The binder covers a mostly helical surface of MntR, a transcriptional regulator from Treponema. One end of this patch is rich in charged side chains, the middle offers a tyrosine and several small residues, and the far end places leucine and methionine beside a histidine and a lysine near the C-terminus.

Target sequence: MYESGENYLETVLILQKEHDVVRSIDIARKLGVSKPSVSRAMGLLRQAGYIEMPENGPVFLTEKGRAEAERIYSRHCGLTSFLEKITGVSRAQAEENACRIEHIIDDDVFQGILNYMHTTLK

Starting nanobody sequence: ELQLVESGGGLVQAGGSLTVSCAASGFDIEFNGMGWSRQAPGKERELVAYIWVAGDKNYEDTVKGRFTISRDNAKNTLYLQMNSLKPEDTAMYYCARLDFSNRRPLYWGQGTQVTVSG

Predicted complex (target, then binder):
């Protein structure tokens, strides 16, 4: 579960900016997905060491989880900026498309995009 | 090519303040984890402060409350404001671009010397 797990993890990071405490219901609302889907994803992320979640308690990013969420967020921001610059579409459209790309792009391809944007599009 | 150029180091009295800065080129700090490491004579290099893309800041316990990391993405510059300096803070200070997976420096500059007297 590459794309779904990364999307959940990034969502926890984003929600932490808006809330003191992040709960599974907040994630379900933000992503527009069912509570059972969130519960399964959180279980997998906890087992993999990306989050801590006391029984029926709030969701916390581990050090590993925060680092991974920040990596995905970097892709989100970088791809949004890139798409805006090369296409001239609205930020909203660029962001929506960046969200579709950020989970599947290889890291060295993404780094190449950042390098191109820095050297050529500045 | 990637470059990190630290500056602003110098001699300062204990209890004083100093800001060191790091000009980055070859990449945008906006999309990267960035940090400050220091190395005192005879000691291992240690990460003392770092900032993530989303803006979360982290500090080593010995500097927490005294040091503030910040960045200016438009100038592509990272800063470390150091207050209430102690002789134990004497070290070469290195700006670093961090690996997301383990927070280890992928690249760092030449460093800038901070010397705290008294």
């Amino acid at each position: 579960m590459y794309e779904s797990g990364e999307n959940y993890l990034e969502t926890v990071l984003i929600l932490q900016k808006e809330h003191d405490v992040v709960r599974s219901i907040d994630i379900a609302r933000k992503l527009g997905v069912s509570k059972p889907s969130v519960s399964r994803a959180m279980g997998l992320l906890r087992q993999a060491g990306y989050i801590e979640m006391p029984e029926n308690g709030p969701v916390f990013l581990t050090e590993k989880g925060r680092a991974e969420a920040e990596r995905i967020y970097s892709r989100h921001c970088g791809l949004t900026s890139f798409l805006e610059k090369i296409t001239g579409v609205s930020r909203a459209q660029a962001e929506e498309n960046a969200c579709r790309i950020e989970h599947i792009i290889d890291d060295d391809v993404f780094q190449g995009i950042l390098n191109y944007m820095h050297t050529t599009l500045k | 090519e990637l470059q990190l150029v630290e500056s602003g180091g110098g001699l300062v009295q204990a209890g004083g303040s100093l800001t060191v800065s790091c000009a980055a080129s070859g990449f945008d700090i906006e999309f990267n984890g960035m940090g400050w490491s220091r190395q005192a004579p005879g000691k291992e290099r240690e990460l003392v402060a770092y900032i993530w893309v989303a803006g979360d800041k982290n500090y080593e316990d010995t500097v927490k409350g005294r040091f503030t990391i910040s960045r200016d993405n438009a100038k592509n510059t990272l800063y470390l404001q150091m207050n209430s300096l102690k002789p134990e803070d004497t070290a070469m200070y290195y700006c670093a671009r961090l690996d997301f997976s383990n927070r280890r420096p992928l690249y760092w500059g030449q460093g800038t010397q901070v010397t705290v007297s008294g």

Residues are numbered sequentially along each chain, without an antibody numbering scheme. All structures and outcomes here come from a structure prediction model rather than from measurement, so real binding may differ.

The nanobody reaches the target with all three of its binding loops: CDR1 lies toward the C-terminal end of the patch, CDR2 sits around the target's Glu70 and Tyr73, and CDR3 runs alongside Glu63 and Arg71. Each design makes one substitution in the baseline, meaning the best design so far, and is compared with it.

## Design 1: F100K

F100K, in CDR3, lowers predicted affinity. The binder's Phe100 rests against the target's Glu70, Arg71 and Ser74, whereas with lysine the model cannot place the nanobody reliably. Lysine could in principle pair with Glu70, but it also brings a positive charge near Arg71 and gives up a flat ring that probably suits this surface.

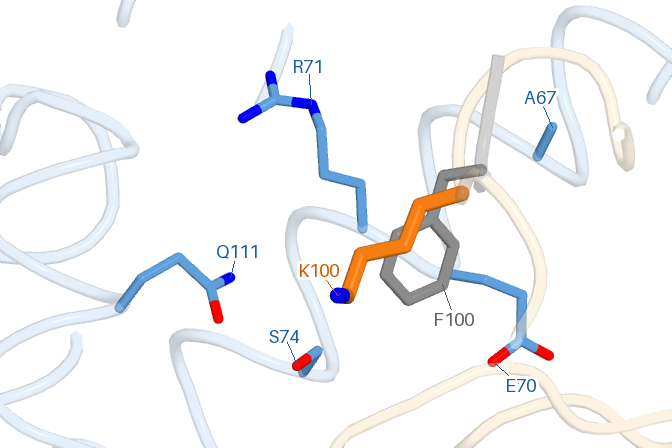
F100K laid onto the baseline pose near target Glu70, Arg71 and Ser74, with the old side chain in gray, the new one in orange and target residues in blue. In every panel, a dashed line is a polar contact in that particular model; the description keeps to bonds found in a majority of the models.

## Design 2: V53S

With V53S in CDR2, the nanobody is less likely to bind, by the model. Val53 makes a backbone hydrogen bond to the target's Glu70 and leans on Tyr73 and Ser74. The serine variant has no dependable binding arrangement. Since serine could offer the same backbone bond, the likelier cost is the loss of valine's nonpolar bulk.

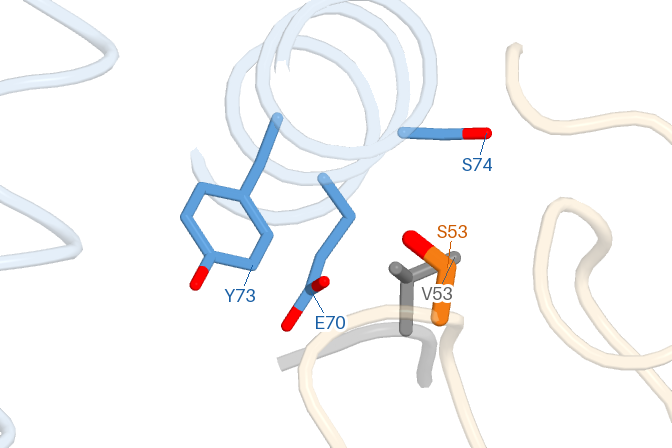
V53S beside the target's Glu70, Tyr73 and Ser74.

## Design 3: R103H

The CDR3 substitution R103H is computed to be unfavorable. Arg103 forms a salt bridge with the target's Glu63, and with histidine in its place the predicted complex becomes uncertain. Histidine is shorter and mostly uncharged at neutral pH, so it is probably a poor partner for that glutamate.

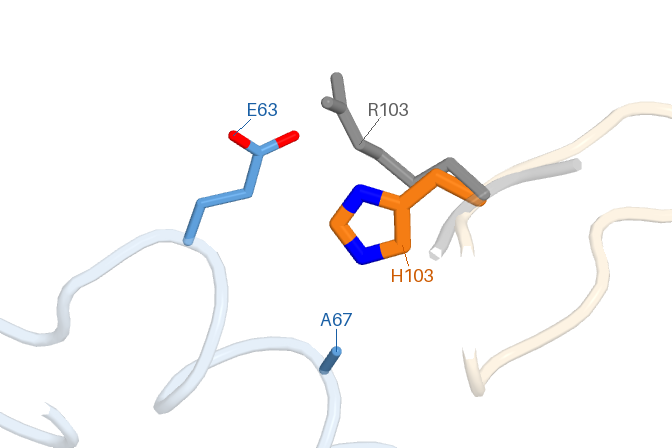
R103H with target residues Glu63 and Ala67.

## Design 4: F100Y

F100Y adds a hydroxyl to the CDR3 ring, and the modelled interface deteriorates. Phenylalanine's fit against the target's Glu70, Arg71 and Ser74 gives way to an ill-defined placement. An aromatic ring alone is apparently not enough, perhaps because the polar tip lacks room or a hydrogen bonding partner.

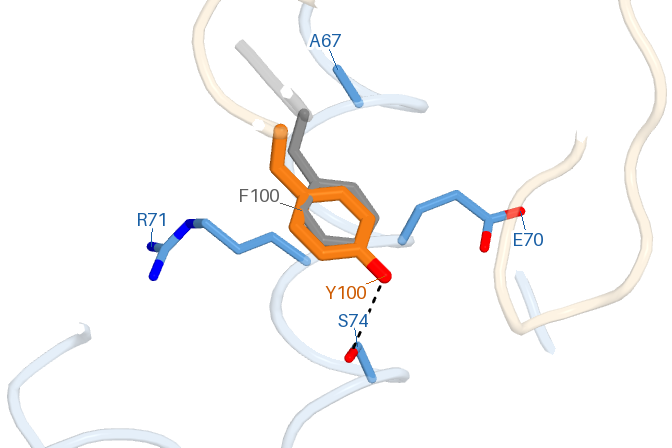
F100Y near the target's Ala67, Glu70, Arg71 and Ser74.

## Design 5: F27Y

F27Y, the same chemical change in CDR1, leaves predicted affinity essentially unchanged. Either ring only grazes the target's His118, which suggests that the hydroxyl has little to gain or disturb. The baseline keeps Phe27.

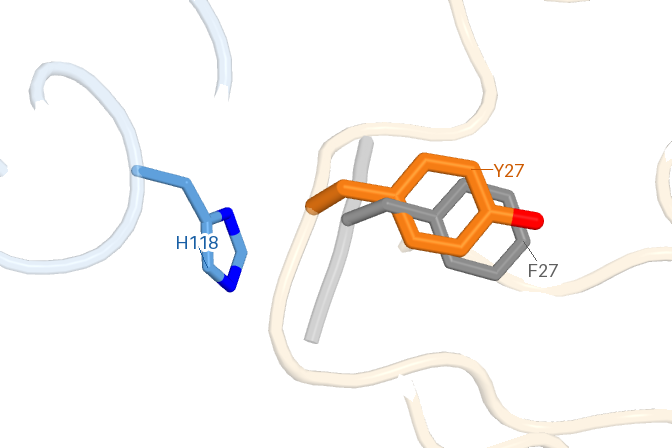
F27Y next to the target's His118.

## Design 6: A54P

Putting proline into CDR2 with A54P makes binding less likely, by the model. Ala54 touches the target's Leu13 and Tyr73 and makes a backbone hydrogen bond to Glu70, but the proline variant finds no convincing position. Proline lacks an amide hydrogen and restricts the backbone, and either feature could upset this part of the loop.

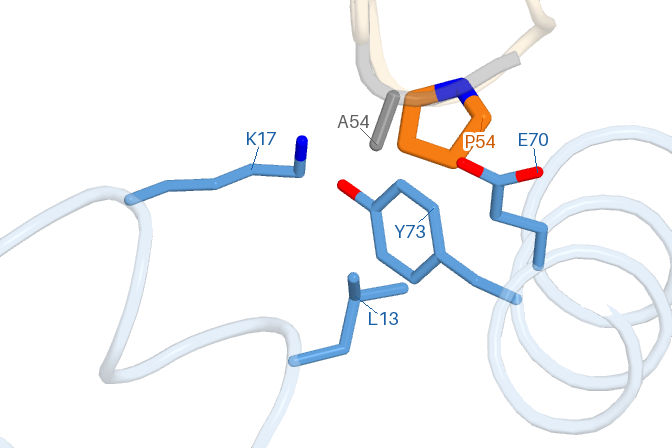
A54P among target residues Leu13, Lys17, Glu70 and Tyr73.

## Design 7: A54K

A54K puts a long, charged side chain at the same position, and predicted affinity decreases. Alanine's compact fit by the target's Leu13 and Tyr73 is replaced by no clear binding geometry. Lysine may be too large here, and the target's nearby Lys17 could offset any attraction to Glu70.

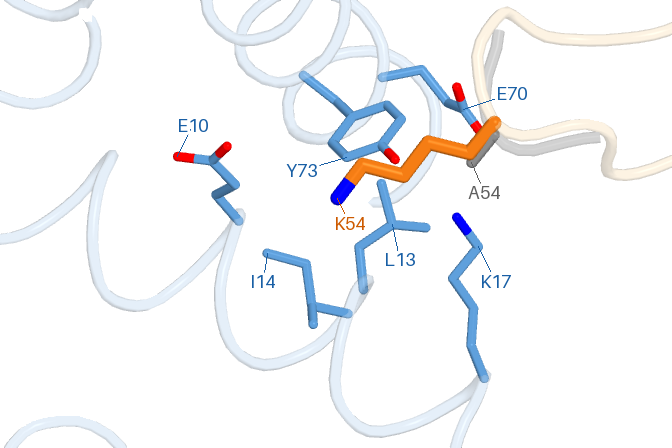
A54K laid onto the baseline pose, with target residues including Leu13, Lys17, Glu70 and Tyr73.

## Design 8: A54V

A54V keeps the position nonpolar and is computed to be unfavorable. Valine might seem a way to extend alanine's contact with the target's Leu13 and Tyr73, yet the model no longer settles on a complex. Branching so close to the backbone plausibly crowds the loop where it bonds to Glu70.

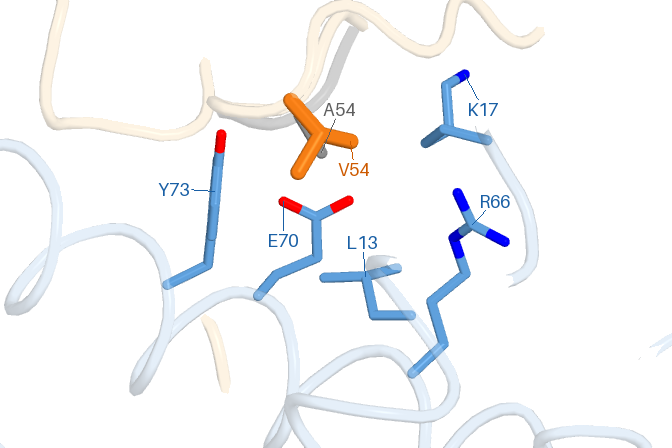
A54V with the target's Leu13, Lys17, Arg66, Glu70 and Tyr73.

## Design 9: F100D

With F100D in CDR3, the modelled interface worsens. Aspartate cannot cover the target's Glu70, Arg71 and Ser74 as the ring does, and the nanobody's position becomes doubtful. A positive charge, a negative charge and an added hydroxyl all fare poorly here, which suggests that this spot favors nonpolar packing despite its charged residues.

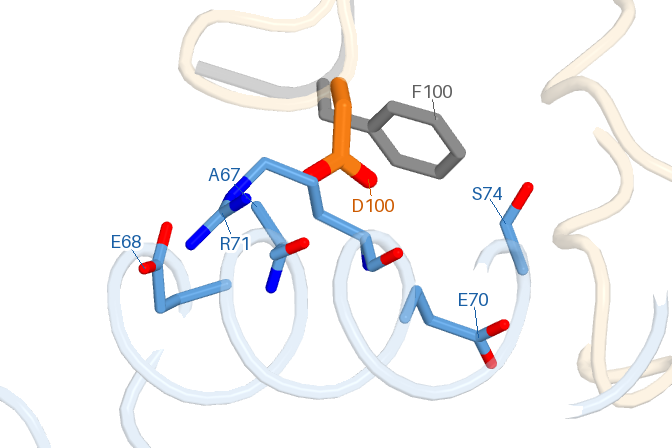
F100D laid onto the baseline pose near the target's Glu70, Arg71 and Ser74.

## Design 10: A54S

A54S gives the CDR2 alanine a hydroxyl, and predicted affinity increases greatly. Ser54 keeps the backbone hydrogen bond to the target's Glu70 and the contact with Tyr73. It gives up the contact with Leu13 but adds a side-chain hydrogen bond to Glu70.

Serine seems small enough to fit while supplying a donor just where the carboxylate can use it. This design becomes the baseline.

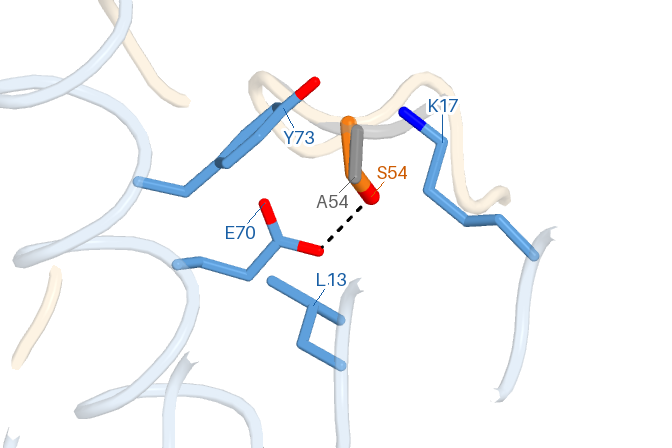
A54S among the target's Leu13, Lys17, Glu70 and Tyr73.

## Design 11: S54L

S54L swaps the new serine for leucine and makes the nanobody far less likely to bind, by the model. Ser54 bonds to the target's Glu70 and sits against Tyr73, while leucine yields no trustworthy placement. It removes the hydroxyl and adds bulk, so the result fits a site with little spare room.

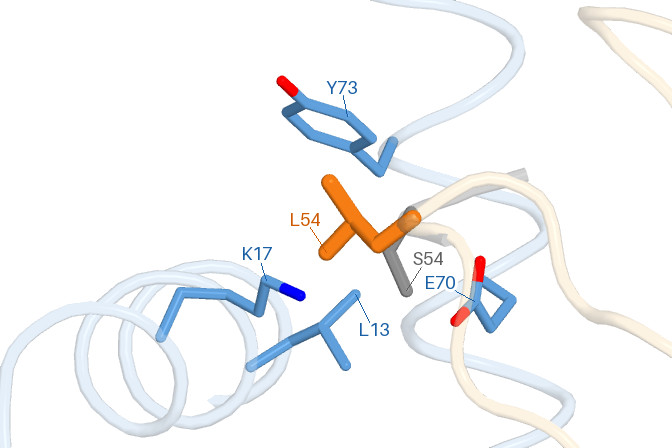
S54L beside target residues Leu13, Lys17, Glu70 and Tyr73.

## Design 12: F31R

In CDR1, F31R is computed to be strongly unfavorable. Phe31 makes a backbone hydrogen bond to the target's Ser74 and nestles among Cys77, Gly78, Leu114 and Met117. With arginine, the complex is poorly defined. This largely nonpolar hollow probably offers little compensation for taking a charged group out of water.

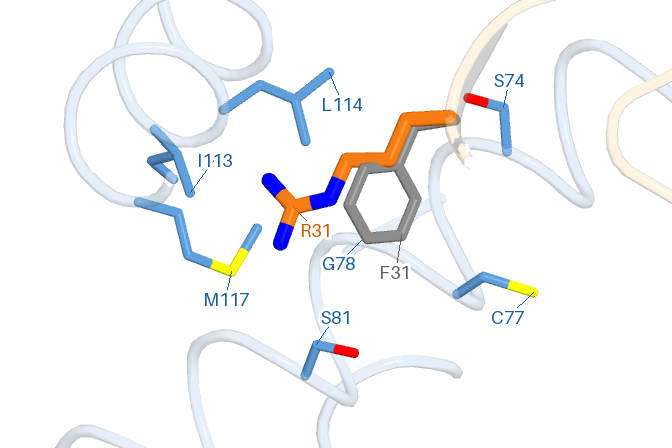
F31R laid onto the baseline pose, with target residues including Cys77, Gly78, Leu114 and Met117.

## Design 13: F31V

F31V tries a smaller hydrophobic residue there, and predicted affinity falls sharply. Val31 retains the backbone bond to the target's Ser74 and still touches Cys77, but no longer reaches Gly78, Leu114 or Met117. Elsewhere, the binder's Arg97 loses a hydrogen bond to the target's Gln111, and the binder's Asp56 comes close to the like-charged Glu70 of the target. The hollow appears to need size as well as nonpolar character.

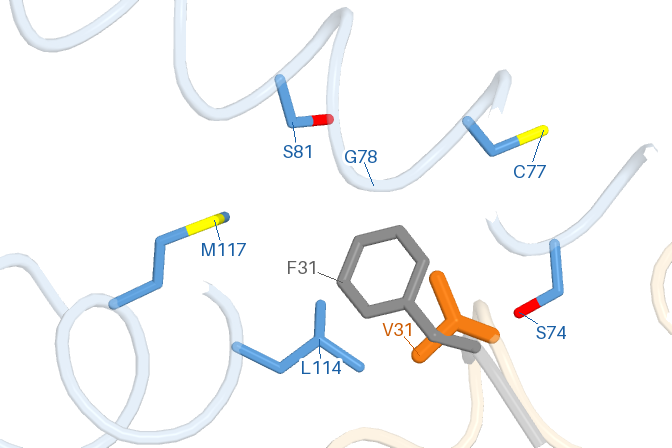
F31V facing the target's Ser74, Cys77, Gly78, Leu114 and Met117.

## Design 14: D28I

With the CDR1 substitution D28I, the modelled interface deteriorates. Asp28 lies against the target's His118, hydrogen bonds to it and forms a salt bridge with Lys122. Isoleucine trades the polar interactions for packing against Leu114, Met117 and His118. The binder's Phe31 also loses touch with the target's Met117, as does Phe100 with the target's Ser74. The new hydrophobic contact apparently does not repay these losses.

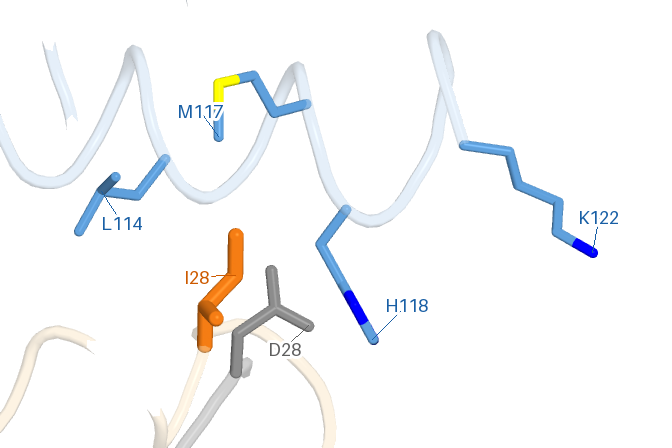
D28I near target residues Leu114, Met117, His118 and Lys122.

## Design 15: W52H

W52H shrinks an aromatic side chain in CDR2, and binding becomes much less likely, by the model. In the baseline, Trp52 spreads across the target's Arg66, Ala67 and Glu70. The histidine variant cannot be positioned with any certainty, probably because its smaller, more polar ring covers too little of this helix.

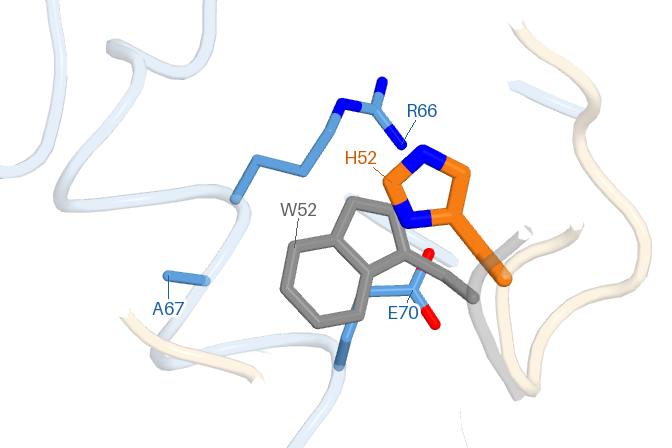
W52H alongside the target's Arg66, Ala67 and Glu70.

## Design 16: D28N

D28N replaces the CDR1 acid with its neutral amide, and predicted affinity drops steeply. Asn28 preserves both the hydrogen bond and the packing with the target's His118, but the salt bridge to Lys122 disappears. Because the shape hardly changes, this points to the negative charge as the important feature. Isoleucine also lacks that charge, and its extra packing may explain its milder penalty.

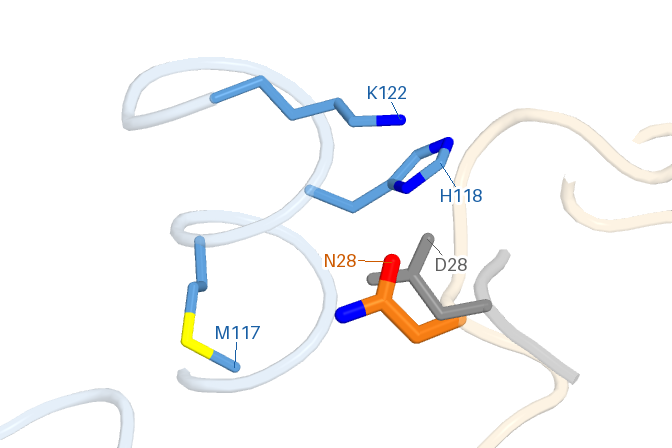
D28N with the target's Met117, His118 and Lys122.

## Design 17: G33L

G33L adds a side chain to CDR1, and the modelled interface improves. Neither glycine nor leucine makes a consistent contact with the target, and the differences appear elsewhere. The binder's Asp56 gains a salt bridge with the target's Lys17, although it also approaches the like-charged Glu70, and the binder's Phe100 loses contact with the target's Ser74.

Leucine may shape or steady the loops from within, but these mixed contact changes do not clearly explain the gain. The substitution is kept.

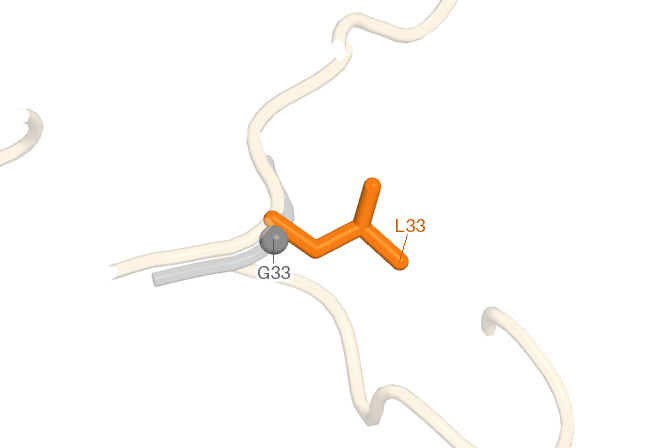
G33L, with no target residue close enough to be drawn.

## What the predictions favor

The best design overall combines A54S and G33L. Its interface is predicted with confidence, and it is far more likely to bind than the starting nanobody, by the model.

Final sequence: ELQLVESGGGLVQAGGSLTVSCAASGFDIEFNLMGWSRQAPGKERELVAYIWVSGDKNYEDTVKGRFTISRDNAKNTLYLQMNSLKPEDTAMYYCARLDFSNRRPLYWGQGTQVTVSG

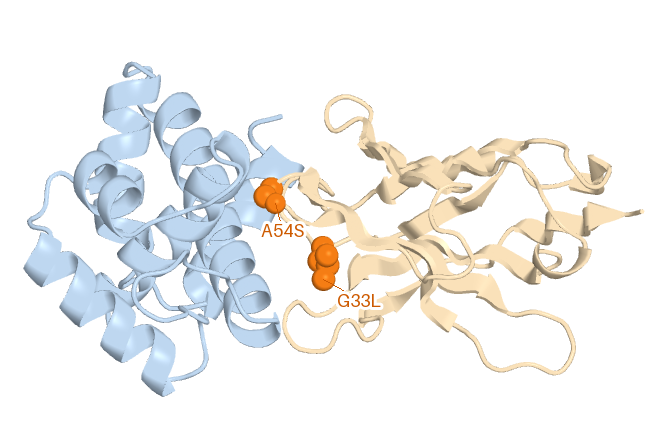
The whole final complex, with the target in pale blue, the binder in pale orange and the side chains from G33L and A54S as orange spheres.

The predictions favor a binder that lays large aromatic side chains on MntR's helices. Phe31 fills the hollow by the target's Cys77, Leu114 and Met117, Trp52 covers the target's Arg66 and Ala67, and Phe100 lies over the target's Glu70 and Arg71. Val53 adds nonpolar contact with the target's Tyr73.

Around that packing, the model prefers well-matched polar partners. Binder position 54 does best with a small hydrogen bond donor, serine, aimed at the target's Glu70. A negative charge at binder position 28 meets the target's Lys122, and arginine at 103 reaches the target's Glu63. The binder's Asp56 pairs with the target's Lys17 and Arg66, though no substitution tests its contribution. Leucine is favored over glycine at binder position 33, probably through an indirect effect.

The changes to avoid, according to these predictions, are proline or side chains larger than serine at 54, smaller or more polar replacements at 31, 52 and 53, a charge or hydroxyl at 100, and removal of the charges at 28 and 103.